A loop tryptophan stood out in this binding site, among an acidic loop, a cluster of serines and an arginine-rich helix. The target was a CGNR zinc finger domain-containing protein from Amycolatopsis magusensis, or possibly one domain of it, and the binder was a nanobody. All structures and outcomes here were computed, and none was checked by experiment.

Target sequence: MEADVTLVLDFLNTLDVDDGTDELETADSWRAWASARSLRAGTVGEARTARSSLRSLVGDPVASAAPLSEPVRIEVRADGPALVADTAVGAILTAAARLSLLGDFGRLKICPADDCRWAFYDRSRNRSRSWCSMSSCGNREKARAWRQRTTTPPTPVDNPGDNSPPCG

Starting nanobody: QVQLQESGGGLVQPGGSLRLSCAASGSKTPMSTMGWYRQAPGKQRELVAAITRRGNADYADSVKGRFTISRDNAKNTVYLQMNSLKPEDTAVYYCTADNHRLDAEYWGQGTQVTVSS

Structure prediction before any mutation:
Amino acid sequence: MEADVTLVLDFLNTLDVDDGTDELETADSWRAWASARSLRAGTVGEARTARSSLRSLVGDPVASAAPLSEPVRIEVRADGPALVADTAVGAILTAAARLSLLGDFGRLKICPADDCRWAFYDRSRNRSRSWCSMSSCGNREKARAWRQRTTTPPTPVDNPGDNSPPCG
Amino acid sequence: QVQLQESGGGLVQPGGSLRLSCAASGSKTPMSTMGWYRQAPGKQRELVAAITRRGNADYADSVKGRFTISRDNAKNTVYLQMNSLKPEDTAVYYCTADNHRLDAEYWGQGTQVTVSS
Repeated sequence: MEADVTLVLDFLNTLDVDDGTDELETADSWRAWASARSLRAGTVGEARTARSSLRSLVGDPVASAAPLSEPVRIEVRADGPALVADTAVGAILTAAARLSLLGDFGRLKICPADDCRWAFYDRSRNRSRSWCSMSSCGNREKARAWRQRTTTPPTPVDNPGDNSPPCG
Repeated sequence: QVQLQESGGGLVQPGGSLRLSCAASGSKTPMSTMGWYRQAPGKQRELVAAITRRGNADYADSVKGRFTISRDNAKNTVYLQMNSLKPEDTAVYYCTADNHRLDAEYWGQGTQVTVSS
């Protein structure tokens, strides 16, 4: 399950808005990303469509959704049956499907800050984490929202009164 | 193990200036968002200013026009230029940084700023 979370997050985060980079910008960069994970790349166009659709599904307001369908096969191995996909997109969608079967897909989220939109996995007990970082993005966005009220500055959501991280 | 080290705090008269610095050591790459919080005695810790890796800055209303946040990504360092200081700015100032690739937040130990006659 941790490997599935890592693979799906790594794929969603091939777009890094804060850094201004995109690992799906070229076929070569996509192929390198897939190779680093011992996956067969397939086309970068298929990858861009899958990323956009998965990002939309987990909360990216600017991503476009499209229907996705990928074949997988069941391969019976010495330690039991396994789901096997032939391409990186297939493997990513298989990982996402395993998370969905465990009821954990909803923990995948997109940071709502327009200049961030980083994908993260909400490990909080009540699935109540809304930001990739409350002390960074959450409180920045509350300060920006002040202009819409015109008279009262926003107050902080959390109080980081010690050196411990805020509770999620 | 990333560590944040603040410097530049101290005692200053009203109307004076200070420049805070905070270096993030132990990371090969720049942090994502870096920023400053402050906490005055008996008050909640509040955001003062934050700056994204690409340079988008946000400020608390109480410091807009007086404080300027900046960063040097090569040095993994954030700065807070504090001008026209008021007694209300007296607080412990905490550096914060976030590395979203590691899903990690970091906080400094704090530096005291005192604005008094």

Numbering ran sequentially along each chain, with no antibody scheme. That tryptophan, W118 of the target, met the nanobody's CDR3, while CDR2 reached from the acidic loop to the helix. Each step made several swaps in the parent sequence, the best nanobody so far, and was compared with it.

Step 1 combined T33→S in CDR1 with D58→E in CDR2. T33 had rested against the target's S136, and D58 had formed salt bridges with its R140 and R144. Predicted affinity was much lower, and the binder could not be placed reliably. Both swaps were conservative, so side-chain size may matter at one or both positions.

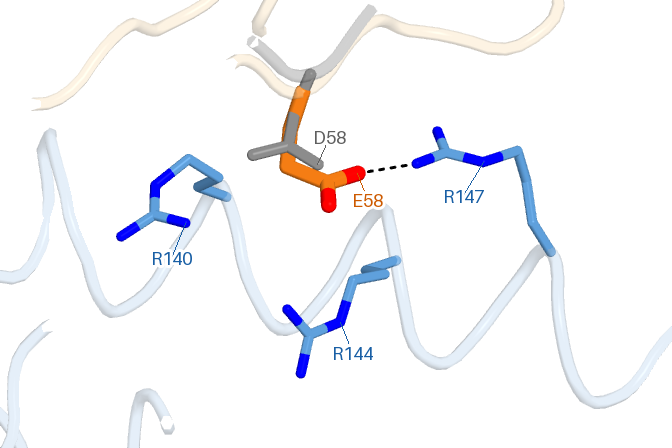
D58→E near the target's R140, R144 and R147, with the old side chain gray, the new one orange and target residues blue. These views use one predicted model apiece and draw its polar contacts as dashes; the description keeps to bonds found in a majority of the models.

Step 2 made H100→K and R101→Q in CDR3. Both old residues had touched the target's W118, and R101 had also paired with its D16. The result was about level by the score, and the parent sequence stayed. K100 formed salt bridges with the target's D16 and D18, while Q101 kept only the tryptophan contact. Moving the positive charge by one position may have roughly balanced gain and loss.

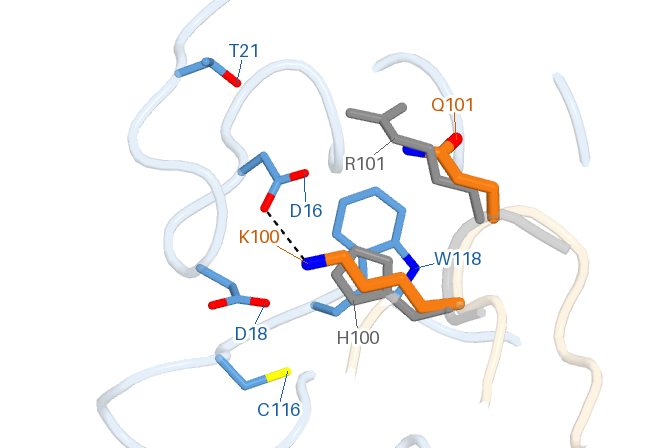
H100→K and R101→Q with the target's D16, D18 and W118.

A50→F, D58→N and D103→S made up step 3. A50 had lain against the target's R140, D58 had paired with R140 and R144, and D103 with R129. The set was computed to be strongly unfavorable and gave no dependable pose. Lost negative charge or crowding by the phenylalanine could have been responsible.

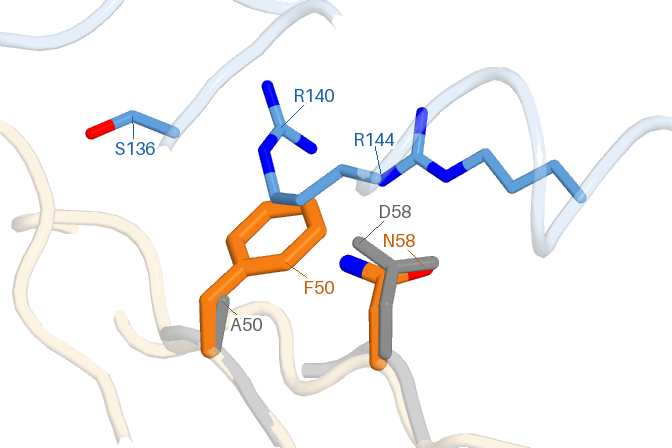
D58→N and A50→F, laid onto the parent's pose, near the target's S136, R140 and R144.

In step 4, D58→N came with R53→V and E105→I. Besides D58's arginine pairing, this involved R53's salt bridge to the target's D19 and E105's hydrogen bonds to its S133 and S135. The variant was far inferior by the score, with its placement uncertain. Valine and isoleucine cannot make those polar side-chain contacts, though the cost could not be divided among the swaps.

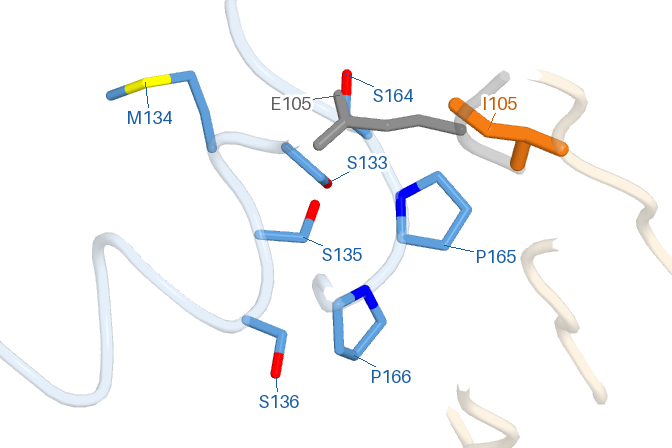
E105→I beside the target's S133, S135 and S136.

Step 5 introduced A50→Y, R53→K and R101→Y, where the old residues had met the target's R140, D19, and D16 and W118, respectively. Predicted affinity fell far below the parent's, and no clear complex emerged. Lysine preserved the charge at 53, so the aromatic rings were plausible suspects, particularly one replacing a small alanine.

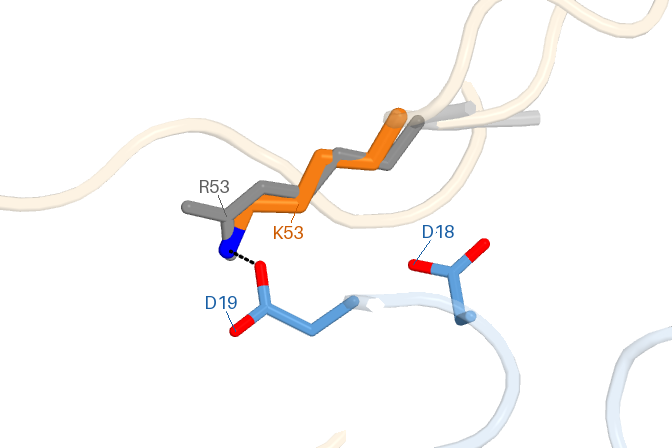
R53→K next to the target's D18 and D19.

Step 6 brought T33→N, D98→N and H100→E. T33 had touched the target's S136, D98 its S133, and H100 its W118. This combination was computed to be very unfavorable, leaving the pose unresolved. A glutamate at 100 may have been repelled by the target's D16 and D18, the acids that lysine had reached.

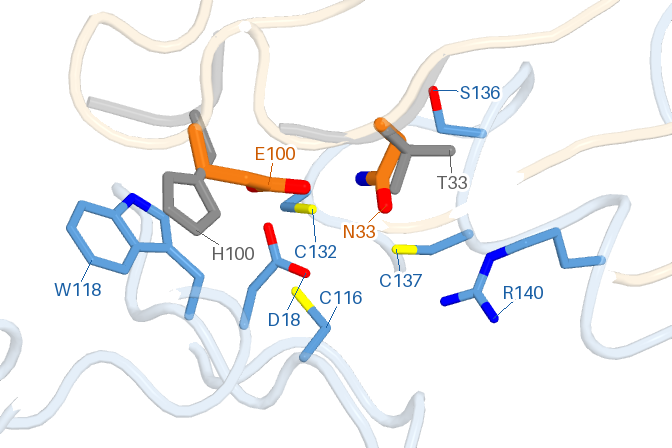
H100→E and T33→N, laid onto the parent's pose, with the target's D18, W118 and S136.

T33→Q and N56→R followed in step 7, replacing a contact with the target's S136 and a hydrogen bond to its D115. Predicted affinity was lower, and the binding geometry was in doubt. Arginine could in principle pair with D115, but it may also have brought positive charge too near the target's R140 and R144.

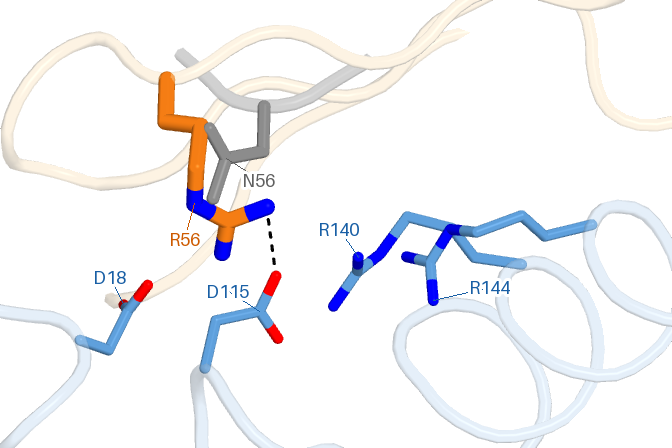
N56→R among the target's D115, R140 and R144.

Step 8 placed isoleucines with T33→I and H100→I, at the residues facing the target's S136 and W118. By the score the pair was much inferior, and no trustworthy pose was found. Branched hydrocarbon side chains may have suited these partly polar surroundings poorly.

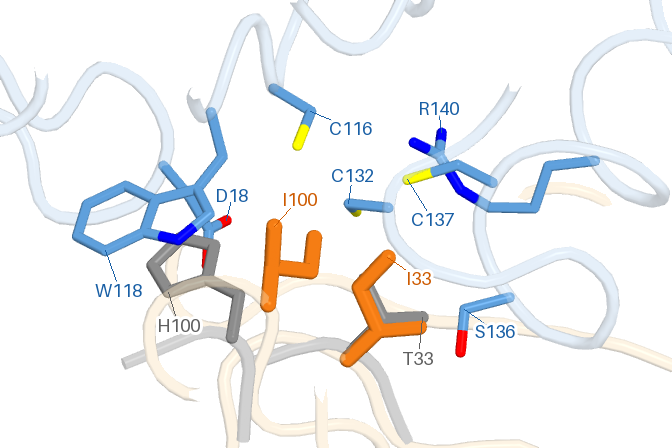
H100→I and T33→I, laid onto the parent's pose, near the target's D18, W118 and S136.

Step 9 paired D58→N with E105→S, changing the acids that had bound the target's R140 and R144 and its S133 and S135. It was computed to be unfavorable, with no settled binding mode. Asparagine has aspartate's shape without its charge, and serine has less reach than glutamate; either might have mattered.

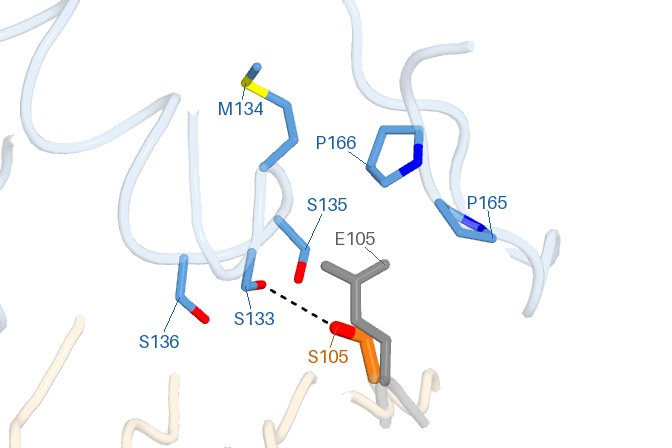
E105→S alongside the target's S133, S135 and S136.

In step 10 the swaps were H100→R and D103→E. H100 had lain against the target's W118, hydrogen bonding through the backbone, and D103 had formed a salt bridge with its R129. Predicted affinity was much higher, and this became the parent sequence. R100 contacted the target's C116, W118 and C132 and formed a salt bridge with D18, whereas E103 only grazed F120, Y121, R123 and R129. Arginine's long chain and flat, charged tip seemed suited to a patch both nonpolar and acidic, although neither swap was tested alone.

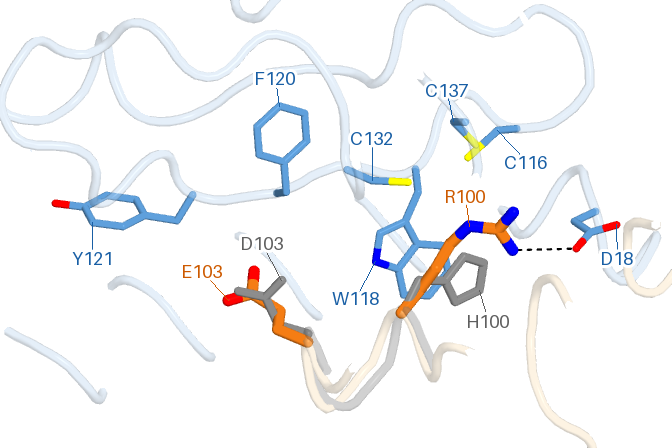
H100→R and D103→E with the target's D18, C116, W118, F120, Y121 and C132.

Step 11 applied S32→A, N56→D and Y59→E to the new parent. S32 had brushed the target's D18, N56 had hydrogen bonded to D115, and Y59's backbone to R147. The variant proved far inferior by the score and could not be docked with confidence. An aspartate facing the target's D115 offered a likely source of repulsion.

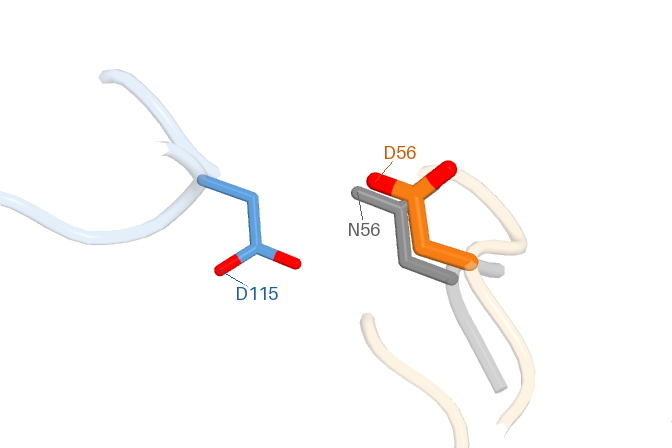
N56→D opposite the target's D115.

N56→D returned in step 12 with E103→Y, altering the partner of the target's D115 and a residue only loosely touching the area around its F120. The pair was computed to be strongly unfavorable. Y103 reached the target's L9, D10, N13 and W118, but D56 held no stable contact, and the binder's R53 and R54 lost their backbone hydrogen bonds to the target's D18. The loosening of CDR2 apparently outweighed the tyrosine's new contacts.

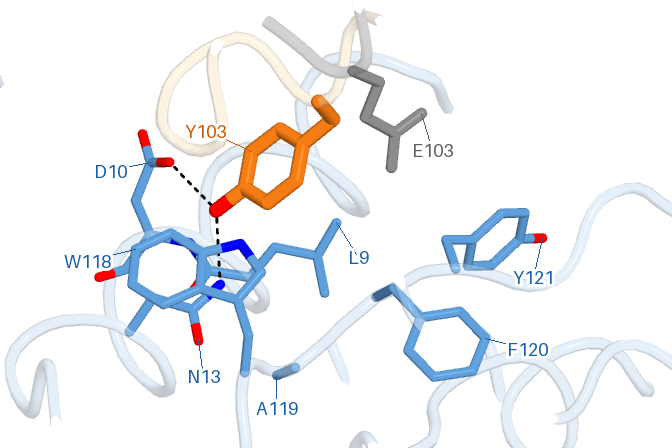
E103→Y near the target's L9, D10, N13 and W118.

Step 13 changed CDR3 with D98→E, R100→I and E105→S. In this parent, D98 and E105 had hydrogen bonded to the target's S136 and S135, and R100 had spanned its D18, W118 and nearby cysteines. Predicted affinity dropped sharply, and the pose was indeterminate. Isoleucine could not keep the D18 salt bridge, which may explain part of the drop.

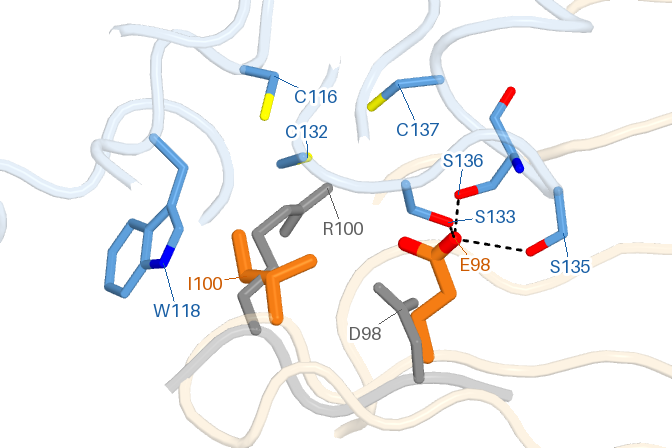
R100→I and D98→E with the target's W118, C132, S135 and S136.

R53→Y, R54→H and D98→Q formed step 14. The arginines had held the target's D18 and D19, and D98 its S136. The outcome was much inferior by the score, without a credible pose. Removing positive charge beside the acidic loop probably contributed.

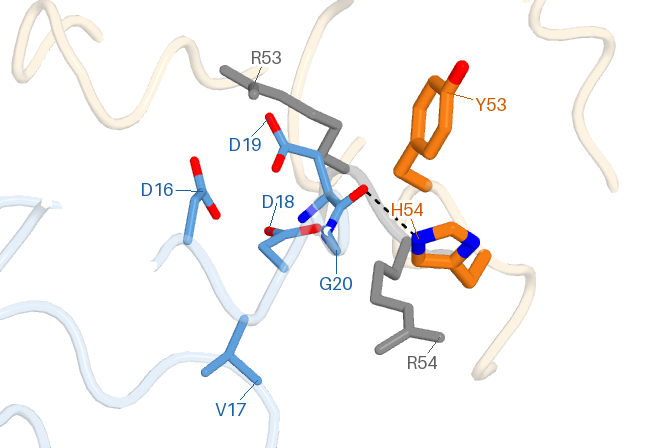
R54→H and R53→Y along the target's loop from D16 to G20.

Step 15 changed CDR1 with K28→I, M31→L and T33→N. K28 and M31 had made no lasting target contact, and T33 had leaned on S136. The set was computed to be favorable and was carried forward as the parent sequence. N33 kept the contact with the target's S136 and added a hydrogen bond, while I28 and L31 stayed off the target. That bond may have helped, but so might a change in loop shape, and N33 had also appeared in the unfavorable step 6 with different companions.

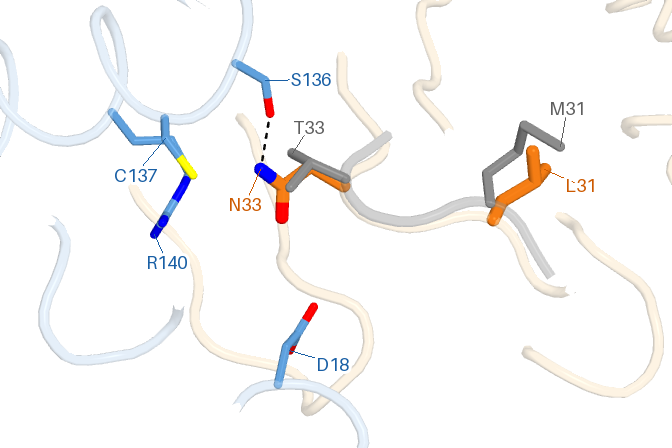
T33→N and M31→L near the target's D18, S136 and R140.

Step 16 made N33→T, D58→A and E105→M. N33 and E105 had hydrogen bonded to the target's S136 and S135, and D58 by now paired with R147 as well as R140 and R144. Predicted affinity was far lower. The binder shifted, and the new side chains still touched the target but made none of those polar bonds, suggesting that contact alone was insufficient.

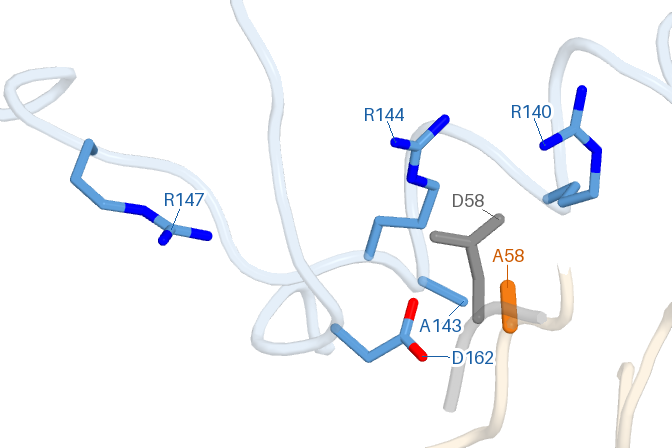
D58→A facing the target's R140, R144 and R147.

Step 17 combined I28→K, T52→G and E103→D. I28 had been clear of the target, T52 had rested on its R140, and E103 had skimmed F120, Y121 and R129. This was computed to be highly unfavorable. D103 regained the salt bridge to the target's R129, but G52 scarcely reached R140, and the binder's R54 lost its backbone bond to the target's D18. Glycine may have loosened CDR2, though the contacts did not clearly explain so large a loss.

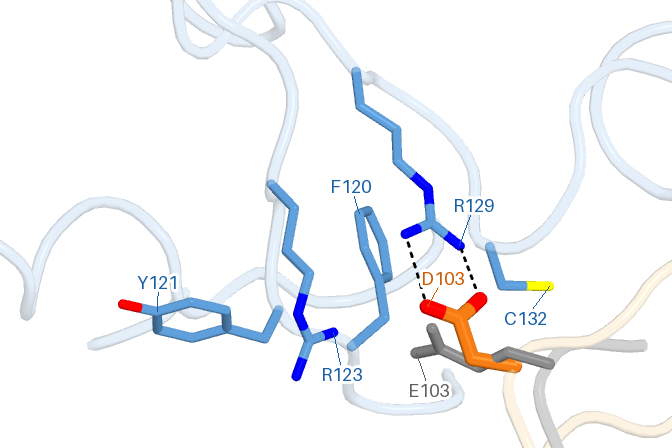
E103→D with the target's F120, Y121 and R129.

In step 18, D58→W, Y59→W and D98→T replaced the acid bridging the target's helix arginines, a light contact with its A143 and R147, and a hydrogen bond to its S136. The variant was far inferior by the score. The pose moved, W58 touched R140 without salt bridges, and W59 and T98 made only glancing contacts. Aromatic bulk seemed a poor substitute for charge.

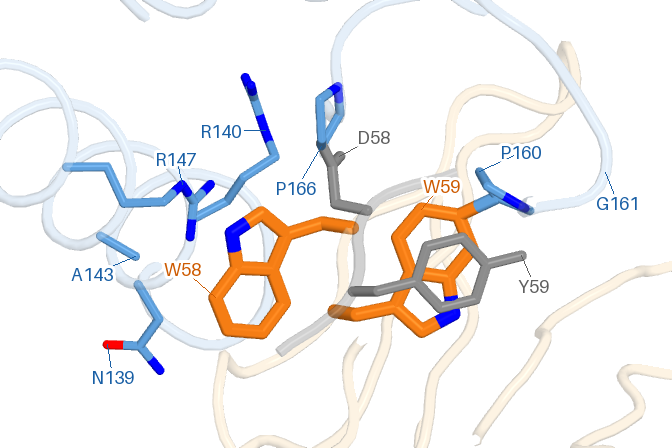
D58→W and Y59→W beside the target's R140, A143 and R147.

The best design overall came from step 15 and carried K28→I, M31→L, T33→N, H100→R and D103→E. Its predicted affinity was much higher than the starting nanobody's, with moderate confidence in the modelled interface.

Final nanobody: QVQLQESGGGLVQPGGSLRLSCAASGSITPLSNMGWYRQAPGKQRELVAAITRRGNADYADSVKGRFTISRDNAKNTVYLQMNSLKPEDTAVYYCTADNRRLEAEYWGQGTQVTVSS

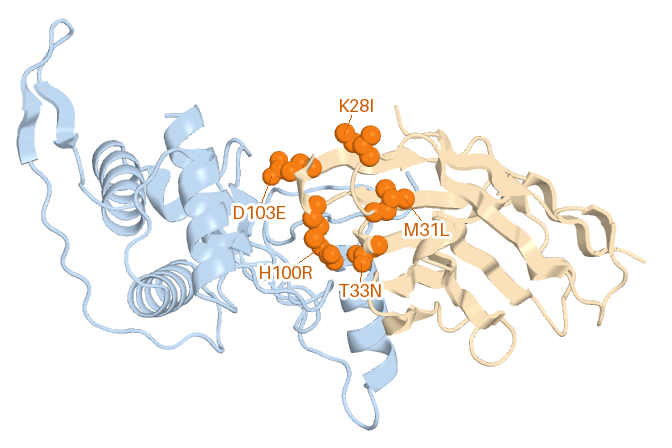
The final complex, with the target pale blue, the binder pale orange and side chains differing from the start shown as orange spheres.

The predictions favored a binder that matched the target's charges patch by patch. They favored arginine at binder position 100, against the target's W118 and D18, with R53 and R101 pairing with the target's D19 and D16 and R54 lying along the same loop. The target's R140, R144 and R147 were best met by aspartate at 58; every variant replacing it fared worse, though always alongside other swaps. Polar side chains suited the remaining contacts: the binder's N33 and D98 at the target's S136, E105 at S135, and N56 at D115. With the same caution about combined swaps, the predictions argued against aromatic rings at 50, glycine at 52, an acid or arginine at 56, glutamate or isoleucine at 100, and hydrophobic replacements at 105.